The target is the phosphocarrier protein HPr from Planctomycetota.

Target sequence: MDKSATRRVVVSRPTGLHARPCVAVATMARRFRSKIKVRCHRQTVDASDVLQLLTLGAGQGTELVLLADGPDAEEALDALEQLFANDFVLPETFGKSAGGE

Starting antibody Fv, numbered sequentially along each chain: VH: EVQLVQSGAEVKKPGESLKISCQAFGYTSNNQRTEWIRQMPGQGLEWIGLIYLVTSKTNYNENFKGQATLSADKSSSTAYLQWSSLKASDTAMYFCARAIFTPFSLYNLSYWGQGTMVTVSS VL: DVVMTQTPLSLPVTPGEPASISCTSGQSLLQSNGTVRRHWYLQKPGQSPKLLIYKVSNRFSGVPDRFSGSGSGTDFTLKISRVEAEDVGVYFCSQVVNRTFTFGQGTKLEIK

Here is the predicted structure of the unmutated complex.
């Protein structure tokens, strides 16, 4: 059963949501089965698309709304929220044998 | 693999301040979020707050705002808990912990420090 | 605001017998899928807590398969199929809402 969820995040990076953060967001979004979008004001874009993310032009302090639809929507939003809070440093991926998935 | 090492036990008097540390070893930097939990003698676990070492962004338990201050030194993978104006009721074991941060496994505190016993008495 | 009610608080068990510990989140403030943020920890005497079960039903690395978790909605349960002496300690359930951790009161499991 697909789930719908939203999460608010803030761009804390002084240089804003430039290419490297956008690549990190897209990379994280692609790991989930849910469809993930990012809304800035009235513009909504695909979180898995670096070029679309760049069009948001979100500067430091900008509040964004993450929207997820799918079976892993909450997990996706949790991961993306952490990514924003941790300066877009992608996590190490632990496989099933690495503990604590 | 990951090891969290906390500073040693402390004996304090009421009104004194506290600063304890939690340093991570074993693997570096990609998981730089540290949680703080305390346990009063014979009691359960109380979450104090968290800090992201890279950004110094914090989130506190409302019950401890104004008492606890979290800070970090990213270069040494060290988080600090400061507690102002200690009371006898702040006597507790203080733990740091970290989750394994993966895309599908968040908020499960997988690595715990050994704890720092803080005794506040006159 | 989230209240975690853990039962029982004291659990004397004969070795080899099963044990069951329940945890209830009693508030409508729960997010629609709180299941992914519900975990169990074991604190053995004199030790730091250790993660036992994450996301309701997944055993953490190194946890024996006699431990199992289940639950849905506001309720979740930890079961031990056959208690061993090494299982003595305090069991804590936990939940995370809006990045705020809440722990149950703890269940002291002891051999009688």
């Amino acid at each position: 059963m697909d789930k719908s969820a939203t999460r608010r995040v803030v761009v804390s990076r002084p240089t804003g949501l430039h290419a490297r953060p956008c690549v990190a967001v897209a990379t994280m979004a692609r790991r989930f089965r849910s469809k993930i979008k990012v809304r800035c004001h009235r513009q909504t874009v695909d979180a898995s698309d670096v070029l679309q993310l760049l069009t948001l032009g979100a500067g430091q302090g900008t509040e964004l709304v993450l929207l997820a639809d799918g079976p892993d929507a909450e997990e996706a939003l949790d991961a993306l929220e952490q990514l924003f809070a941790n300066d877009f440093v992608l996590p190490e991926t632990f496989g099933k044998s690495a503990g604590g998935e | 693999e990951v090891q969290l090492v906390q500073s040693g036990a402390e004996v304090k008097k009421p009104g004194e301040s506290l600063k304890i540390s939690c340093q991570a070893f074993g693997y570096t930097s990609n998981n730089q979020r540290t949680e703080w939990i305390r346990q009063m003698p014979g009691q359960g676990l109380e979450w104090i707050g968290l800090i992201y070492l890279v950004t110094s962004k914090t989130n506190y338990n409302e019950n401890f705002k104004g008492q606890a201050t979290l800070s970090a030194d990213k270069s040494s993978s060290t988080a600090y808990l400061q507690w102002s104006s200690l009371k006898a009721s702040d006597t507790a074991m203080y733990f740091c912990a970290r989750a394994i941060f993966t895309p599908f496994s968040l908020y499960n505190l997988s690595y715990w420090g050994q704890g720092t016993m803080v005794t506040v008495s006159s | 605001d989230v209240v975690m009610t853990q039962t029982p608080l004291s659990l004397p068990v004969t070795p080899g017998e099963p044990a069951s510990i329940s945890c209830t989140s009693g508030q409508s403030l729960l997010q629609s899928n709180g299941t992914v943020r519900r975990h169990w920890y074991l604190q053995k005497p004199g030790q730091s807590p250790k993660l036992l079960i994450y996301k309701v039903s997944n055993r953490f690395s190194g946890v024996p398969d006699r431990f199992s978790g289940s639950g849905s909605g506001t309720d979740f349960t930890l079961k031990i199929s056959r208690v061993e002496a090494e299982d003595v300690g305090v069991y804590f359930c936990s939940q995370v809402v809006n990045r705020t951790f809440t722990f149950g009161q703890g269940t002291k499991l002891e051999i009688k």

All structures and binding effects described here are predicted by computation, and none is measured.

The first mutant, VH L106S, scores about level with the starting design. Leu106 in CDR-H3 rests against Asp78 on a target helix, whereas serine finds no lasting partner. That contact appears dispensable here, and the starting design remains the parent, the best design so far.

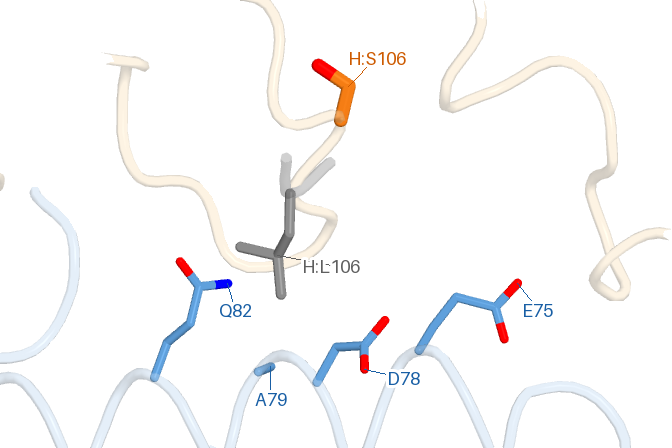
VH L106S, with the old side chain in gray, the new one in orange, and target Glu75, Asp78, Ala79 and Gln82 in blue. Only one of the repeated predictions is pictured each time, with dashes for its possible hydrogen bonds; only those that persist from model to model count as bonds in the text.

With VH F101W and F104R together, the modelled interface improves. VH Trp101 keeps the phenylalanine's contacts with target Gln82 and Pro91, adds Met28, Leu83 and Val89, and hydrogen-bonds to Gln82. Where VH Phe104 lay against target Arg31, arginine bonds to that residue's backbone, touches Phe32 and forms a salt bridge with Asp72. Both the wider hydrophobic contact and the charge pairing plausibly help, and this mutant becomes the parent.

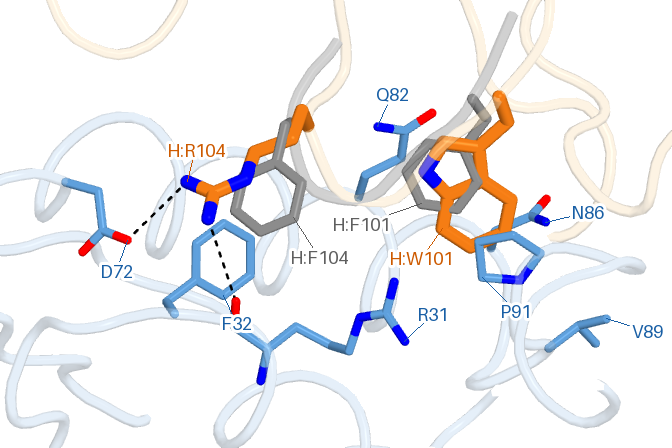
VH F101W and F104R with target Arg31, Phe32, Asp72, Gln82, Asn86, Val89 and Pro91.

The mutant carrying VL T35Q and R99L scores below the parent. VL Thr35 hydrogen-bonds to target Glu75, but glutamine holds no stable contact. VL Arg99 makes a salt bridge with target Glu81, which leucine only grazes. Removing a positive charge from near target Arg7 apparently fails to repay these losses.

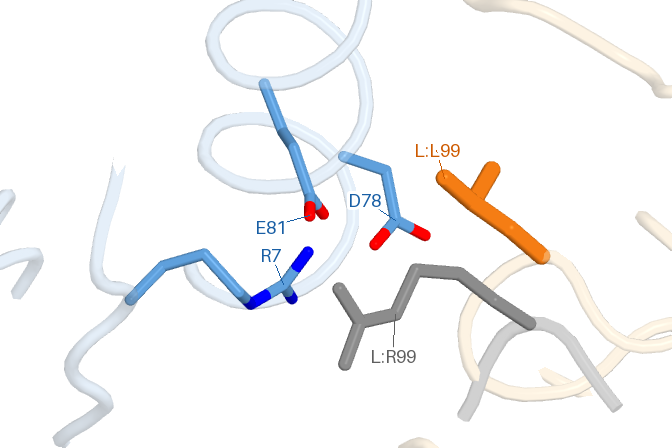
VL R99L with target Arg7, Asp78 and Glu81.

On substituting VH Y52W, the modelled interface deteriorates sharply. This CDR-H2 tyrosine lies against target Gln82, Ala85 and Asn86. Tryptophan loses Ala85, and packing against target Leu90 and Pro91 slips elsewhere, suggesting that the larger ring fits poorly.

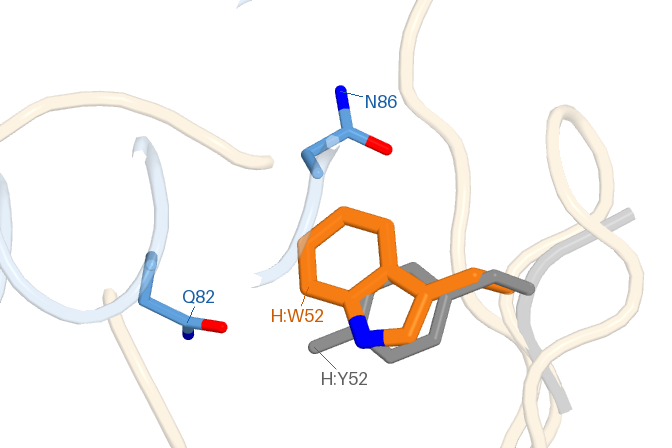
VH Y52W with target Gln82 and Asn86, the old binder overlaid on the new pose.

Combining VH N31S and T55S gives a mutant that scores far below the parent. VH Ser31 lacks the asparagine's hydrogen bond to target Gln82. VH Ser55 still bonds to the backbone of target Ala85, but without threonine's methyl group it loses the packing against Ala85 and Asp87. The binder also shifts, and VH Asn30 releases target Val89 and Leu90. Either shortened side chain could be responsible.

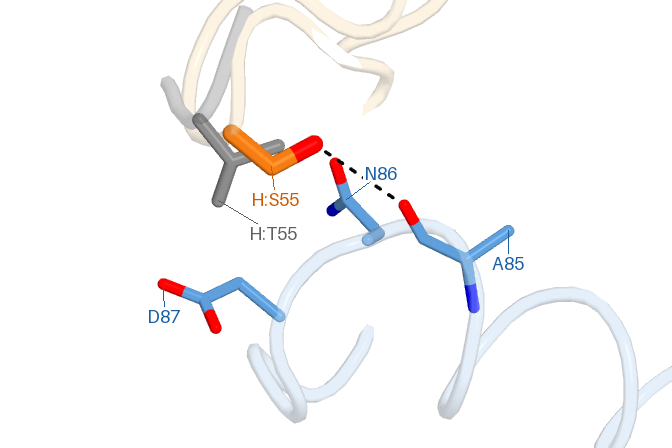
VH T55S with target Ala85, Asn86 and Asp87, the old binder overlaid on the new pose.

VH V54T scores above the parent and is carried forward. The CDR-H2 valine touches target Asp87; threonine retains that contact while packing against and hydrogen-bonding to Asn86. The two side chains have nearly the same shape, so the likely benefit is a hydroxyl suited to this polar patch.

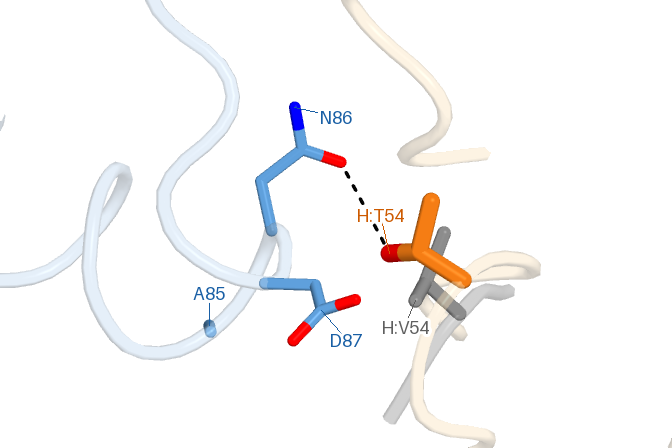
VH V54T with target Ala85, Asn86 and Asp87.

Under VH Y52H and R104N, the modelled interface deteriorates greatly. VH His52 keeps only target Ala85, giving up the tyrosine's contacts with Gln82 and Asn86. Short, neutral VH Asn104 preserves none of the arginine's interactions, which in this parent include salt bridges to target Asp72 and Glu75. The cost cannot be divided between the substitutions.

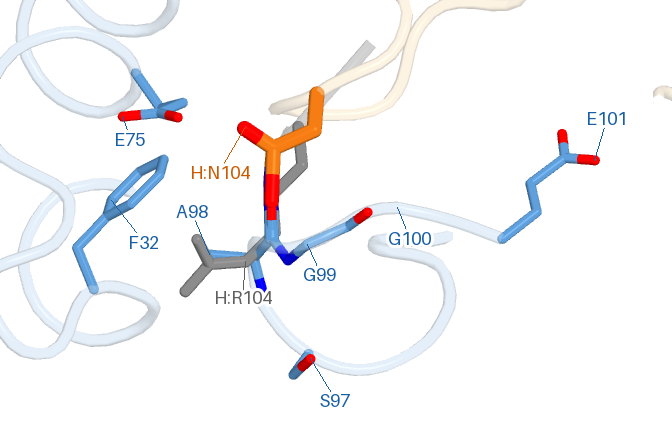
VH R104N with target Phe32, Glu75 and Ser97 through Glu101.

VL V97R leaves the modelled interface about as good as before. Neither side chain at this CDR-L3 position engages the target consistently. A salt bridge from VL Lys55 to target Glu75 disappears without evident cost, and the parent stays.

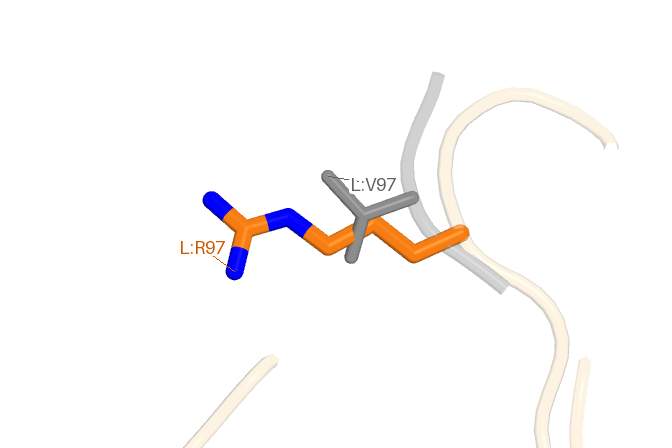
VL V97R, with no target residue near enough to draw.

Paired, VH R104W and VL R99H score below the parent. VH Trp104 lies against target Arg31, Phe32 and Lys96 but cannot make the salt bridges to Asp72 and Glu75. VL His99 reaches target Glu81 with a hydrogen bond in place of a salt bridge. Both positions stay in contact, so lost charge pairing is a reasonable explanation.

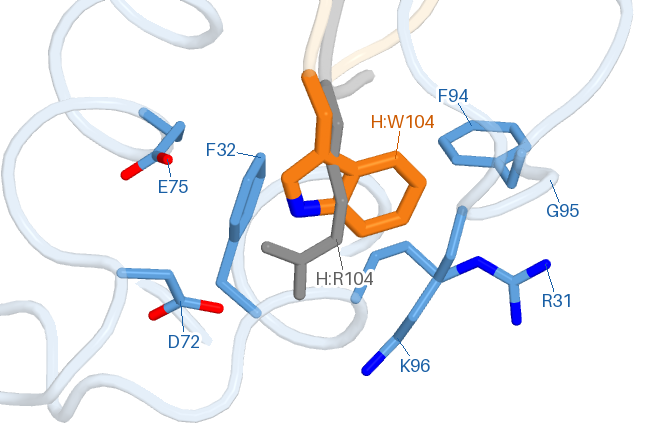
VH R104W with target Arg31, Phe32, Asp72, Glu75, Phe94, Gly95 and Lys96.

The mutant with VH T102G and L106S scores far below the parent. VH position 102 only skims the target before and after, while VH Ser106 gives up the leucine's packing against target Asp78 and Gln82. The binder moves, and VH Asn31 and Tyr52 lose their hydrogen bonds to Gln82. Since L106S alone was tolerated, glycine may be loosening CDR-H3, although that earlier comparison used a different parent.

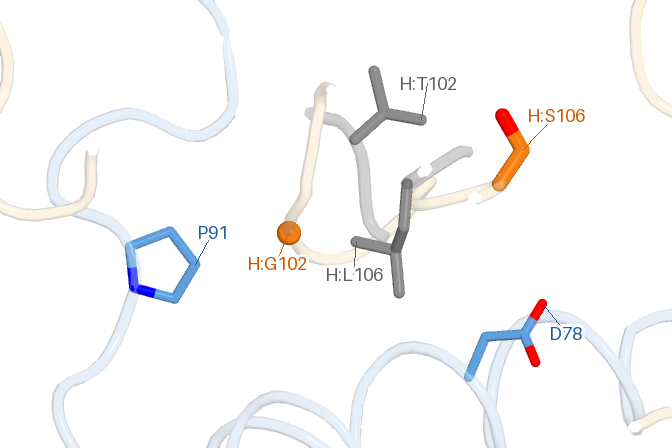
VH T102G and L106S with target Asp78 and Pro91, the old binder overlaid on the new pose.

When VL N33S accompanies VL V97R, the modelled interface improves, and both enter the parent. VL Ser33 merely brushes target Glu74, against which asparagine packed, and VL Arg97 still has no regular partner. Elsewhere, VH Thr54 bonds to the backbone of target Ala85, VH Thr55 reaches target Ser12, and VL Tyr54 meets target Gly99. V97R alone was neutral, which implicates N33S or the combination, but the local contacts do not explain the gain.

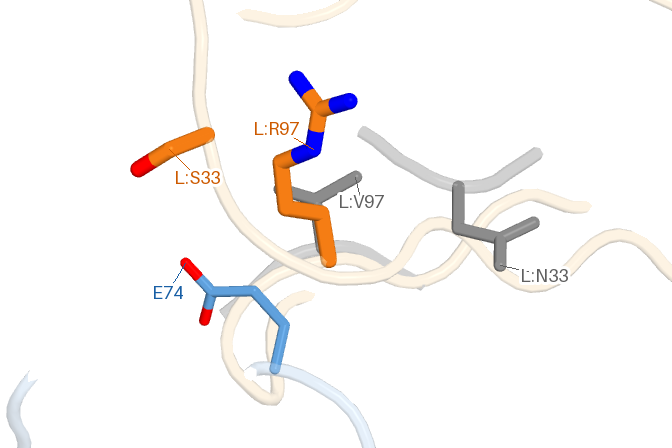
VL N33S and V97R with target Glu74, the old binder overlaid on the new pose.

With VH R104Y, the modelled interface deteriorates. The arginine now forms salt bridges with target Asp72, Glu75 and Glu101. Tyrosine touches Phe32 and Glu75 and hydrogen-bonds to Asp72, but carries no charge. As a lone substitution, it gives the clearest sign that this acidic cluster prefers a cation.

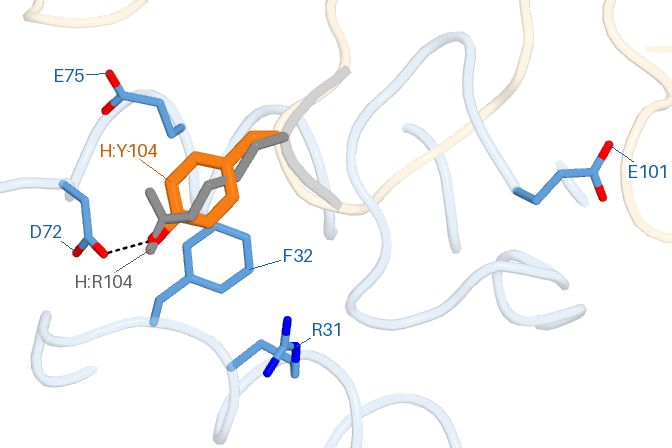
VH R104Y with target Arg31, Phe32, Asp72, Glu75 and Glu101.

VH N31S and Q32G together put the mutant far below the parent. VH Ser31 trades the hydrogen bond to target Gln82 for a backbone bond to Asn86, while VH Gly32 loses the glutamine's backbone bond to Asn86. VH Asn30 again lets go of target Val89 and Leu90. That recurring loss casts suspicion on N31S, though glycine's flexibility may also unsettle CDR-H1.

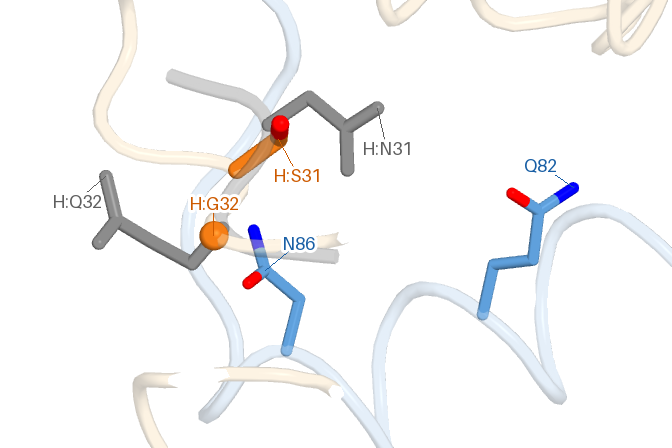
VH N31S and Q32G with target Gln82 and Asn86.

VL S33Y with R37H scores roughly even with the parent, which is retained. VL Tyr33, like serine, hardly reaches target Glu74. VL His37 gives up the arginine's salt bridge to target Asp78, so that charge pair seems to matter little, unless the tyrosine offsets its loss.

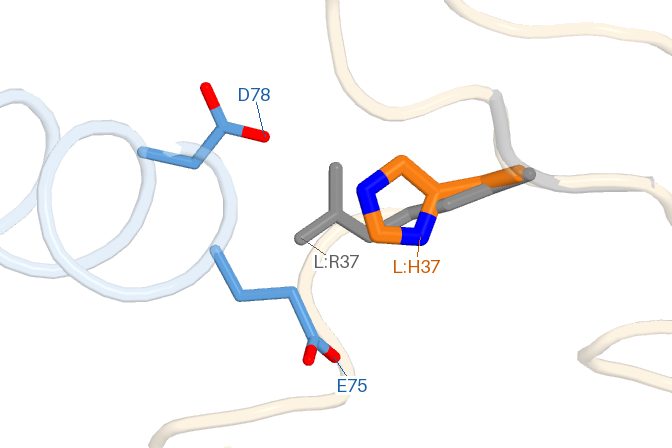
VL R37H with target Glu75 and Asp78.

The mutant bearing VH N31Y and T54D scores far below the parent. No reliable placement on the target emerges, so its contacts cannot be read. In the parent, VH Asn31 bonds to target Gln82 and VH Thr54 sits against target Asn86 and Asp87. A bulky ring might crowd the first site, and aspartate might be repelled by Asp87 at the second.

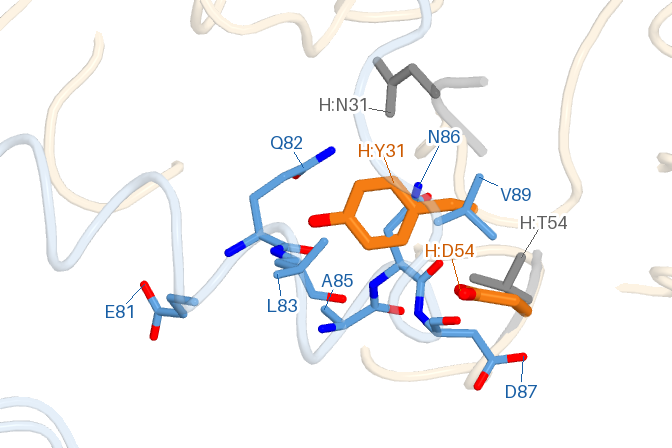
VH N31Y and T54D overlaid on the parent's pose, with target Glu81, Gln82, Leu83, Ala85, Asn86, Asp87 and Val89.

After VH L106Y, the modelled interface deteriorates. Leucine lies against target Asp78 and Gln82, while tyrosine settles against nothing. Gln82 exchanges its hydrogen bonds with VH Asn31 and Arg33 for bonds with VH Ser105 and Tyr107. Given that serine alone was tolerated earlier, the trouble is probably bulk disturbing the neighbors.

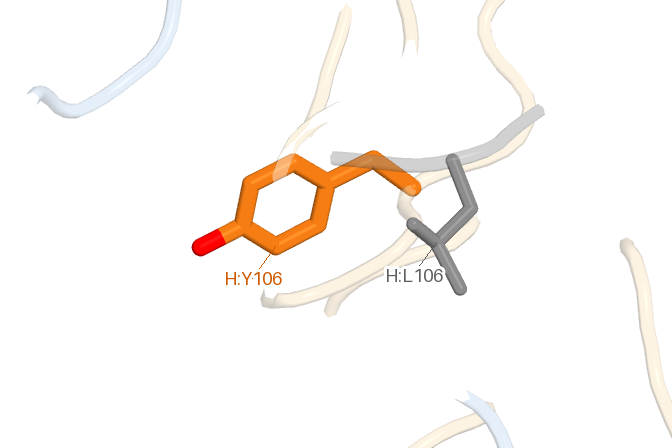
VH L106Y, the old binder overlaid on the new pose, with no target residue near enough to draw.

VH T55N combined with VL Y54T scores far below the parent. VH Asn55 keeps the bond to the backbone of target Ala85 but loses threonine's packing against Ser12, Ala85 and Asp87. In the framework, VL Thr54 loses the tyrosine's contacts with target Gly99 and Gly100. Either loss could account for the drop.

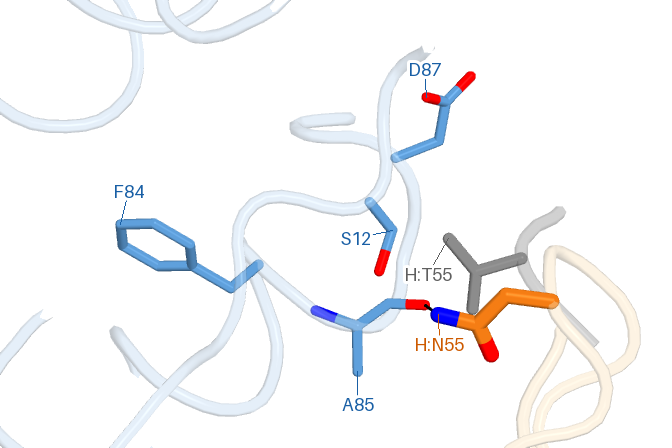
VH T55N with target Ser12, Phe84, Ala85 and Asp87.

The best design overall carries VH V54T, F101W and F104R with VL N33S and V97R. It scores far above the starting design, and its interface is predicted with confidence.

Final sequence: VH: EVQLVQSGAEVKKPGESLKISCQAFGYTSNNQRTEWIRQMPGQGLEWIGLIYLTTSKTNYNENFKGQATLSADKSSSTAYLQWSSLKASDTAMYFCARAIWTPRSLYNLSYWGQGTMVTVSS VL: DVVMTQTPLSLPVTPGEPASISCTSGQSLLQSSGTVRRHWYLQKPGQSPKLLIYKVSNRFSGVPDRFSGSGSGTDFTLKISRVEAEDVGVYFCSQVRNRTFTFGQGTKLEIK

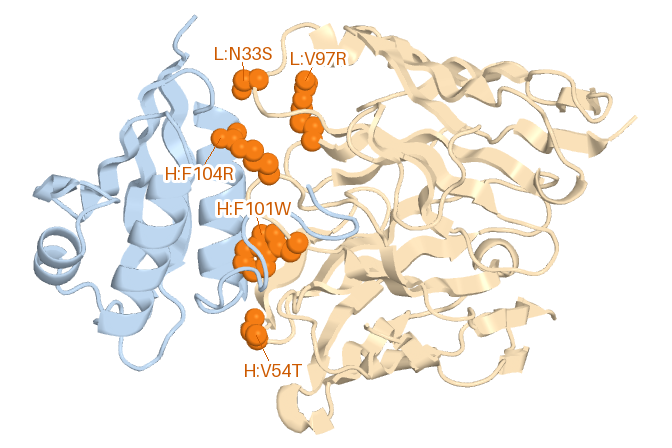
The final complex, with the target pale blue, the binder pale orange and the side chains that differ from the start as orange spheres.

Against this HPr, the predictions favor a CDR-H3 that combines hydrophobic packing with positive charge: tryptophan at VH 101 over target Leu83, Val89 and Pro91, and arginine at VH 104 among target Asp72, Glu75 and Glu101. Along target Gln82 to Asp87, they favor closely fitted hydrogen-bonding residues, namely VH Asn31, Tyr52, Thr54 and Thr55. The preferred light chain keeps VL Thr35 by target Glu75, VL Arg99 by target Glu81 and VL Tyr54 by target Gly99. Single substitutions support the choices at VH 52, 54 and 104, while the others rest on paired changes.

The models argue against uncharged residues at VH 104 and extra bulk at VH 52 or 106. With less certainty, they also disfavor glycine at VH 32 or 102, replacing VH Asn31 or Thr55, and placing an acid beside target Asp87.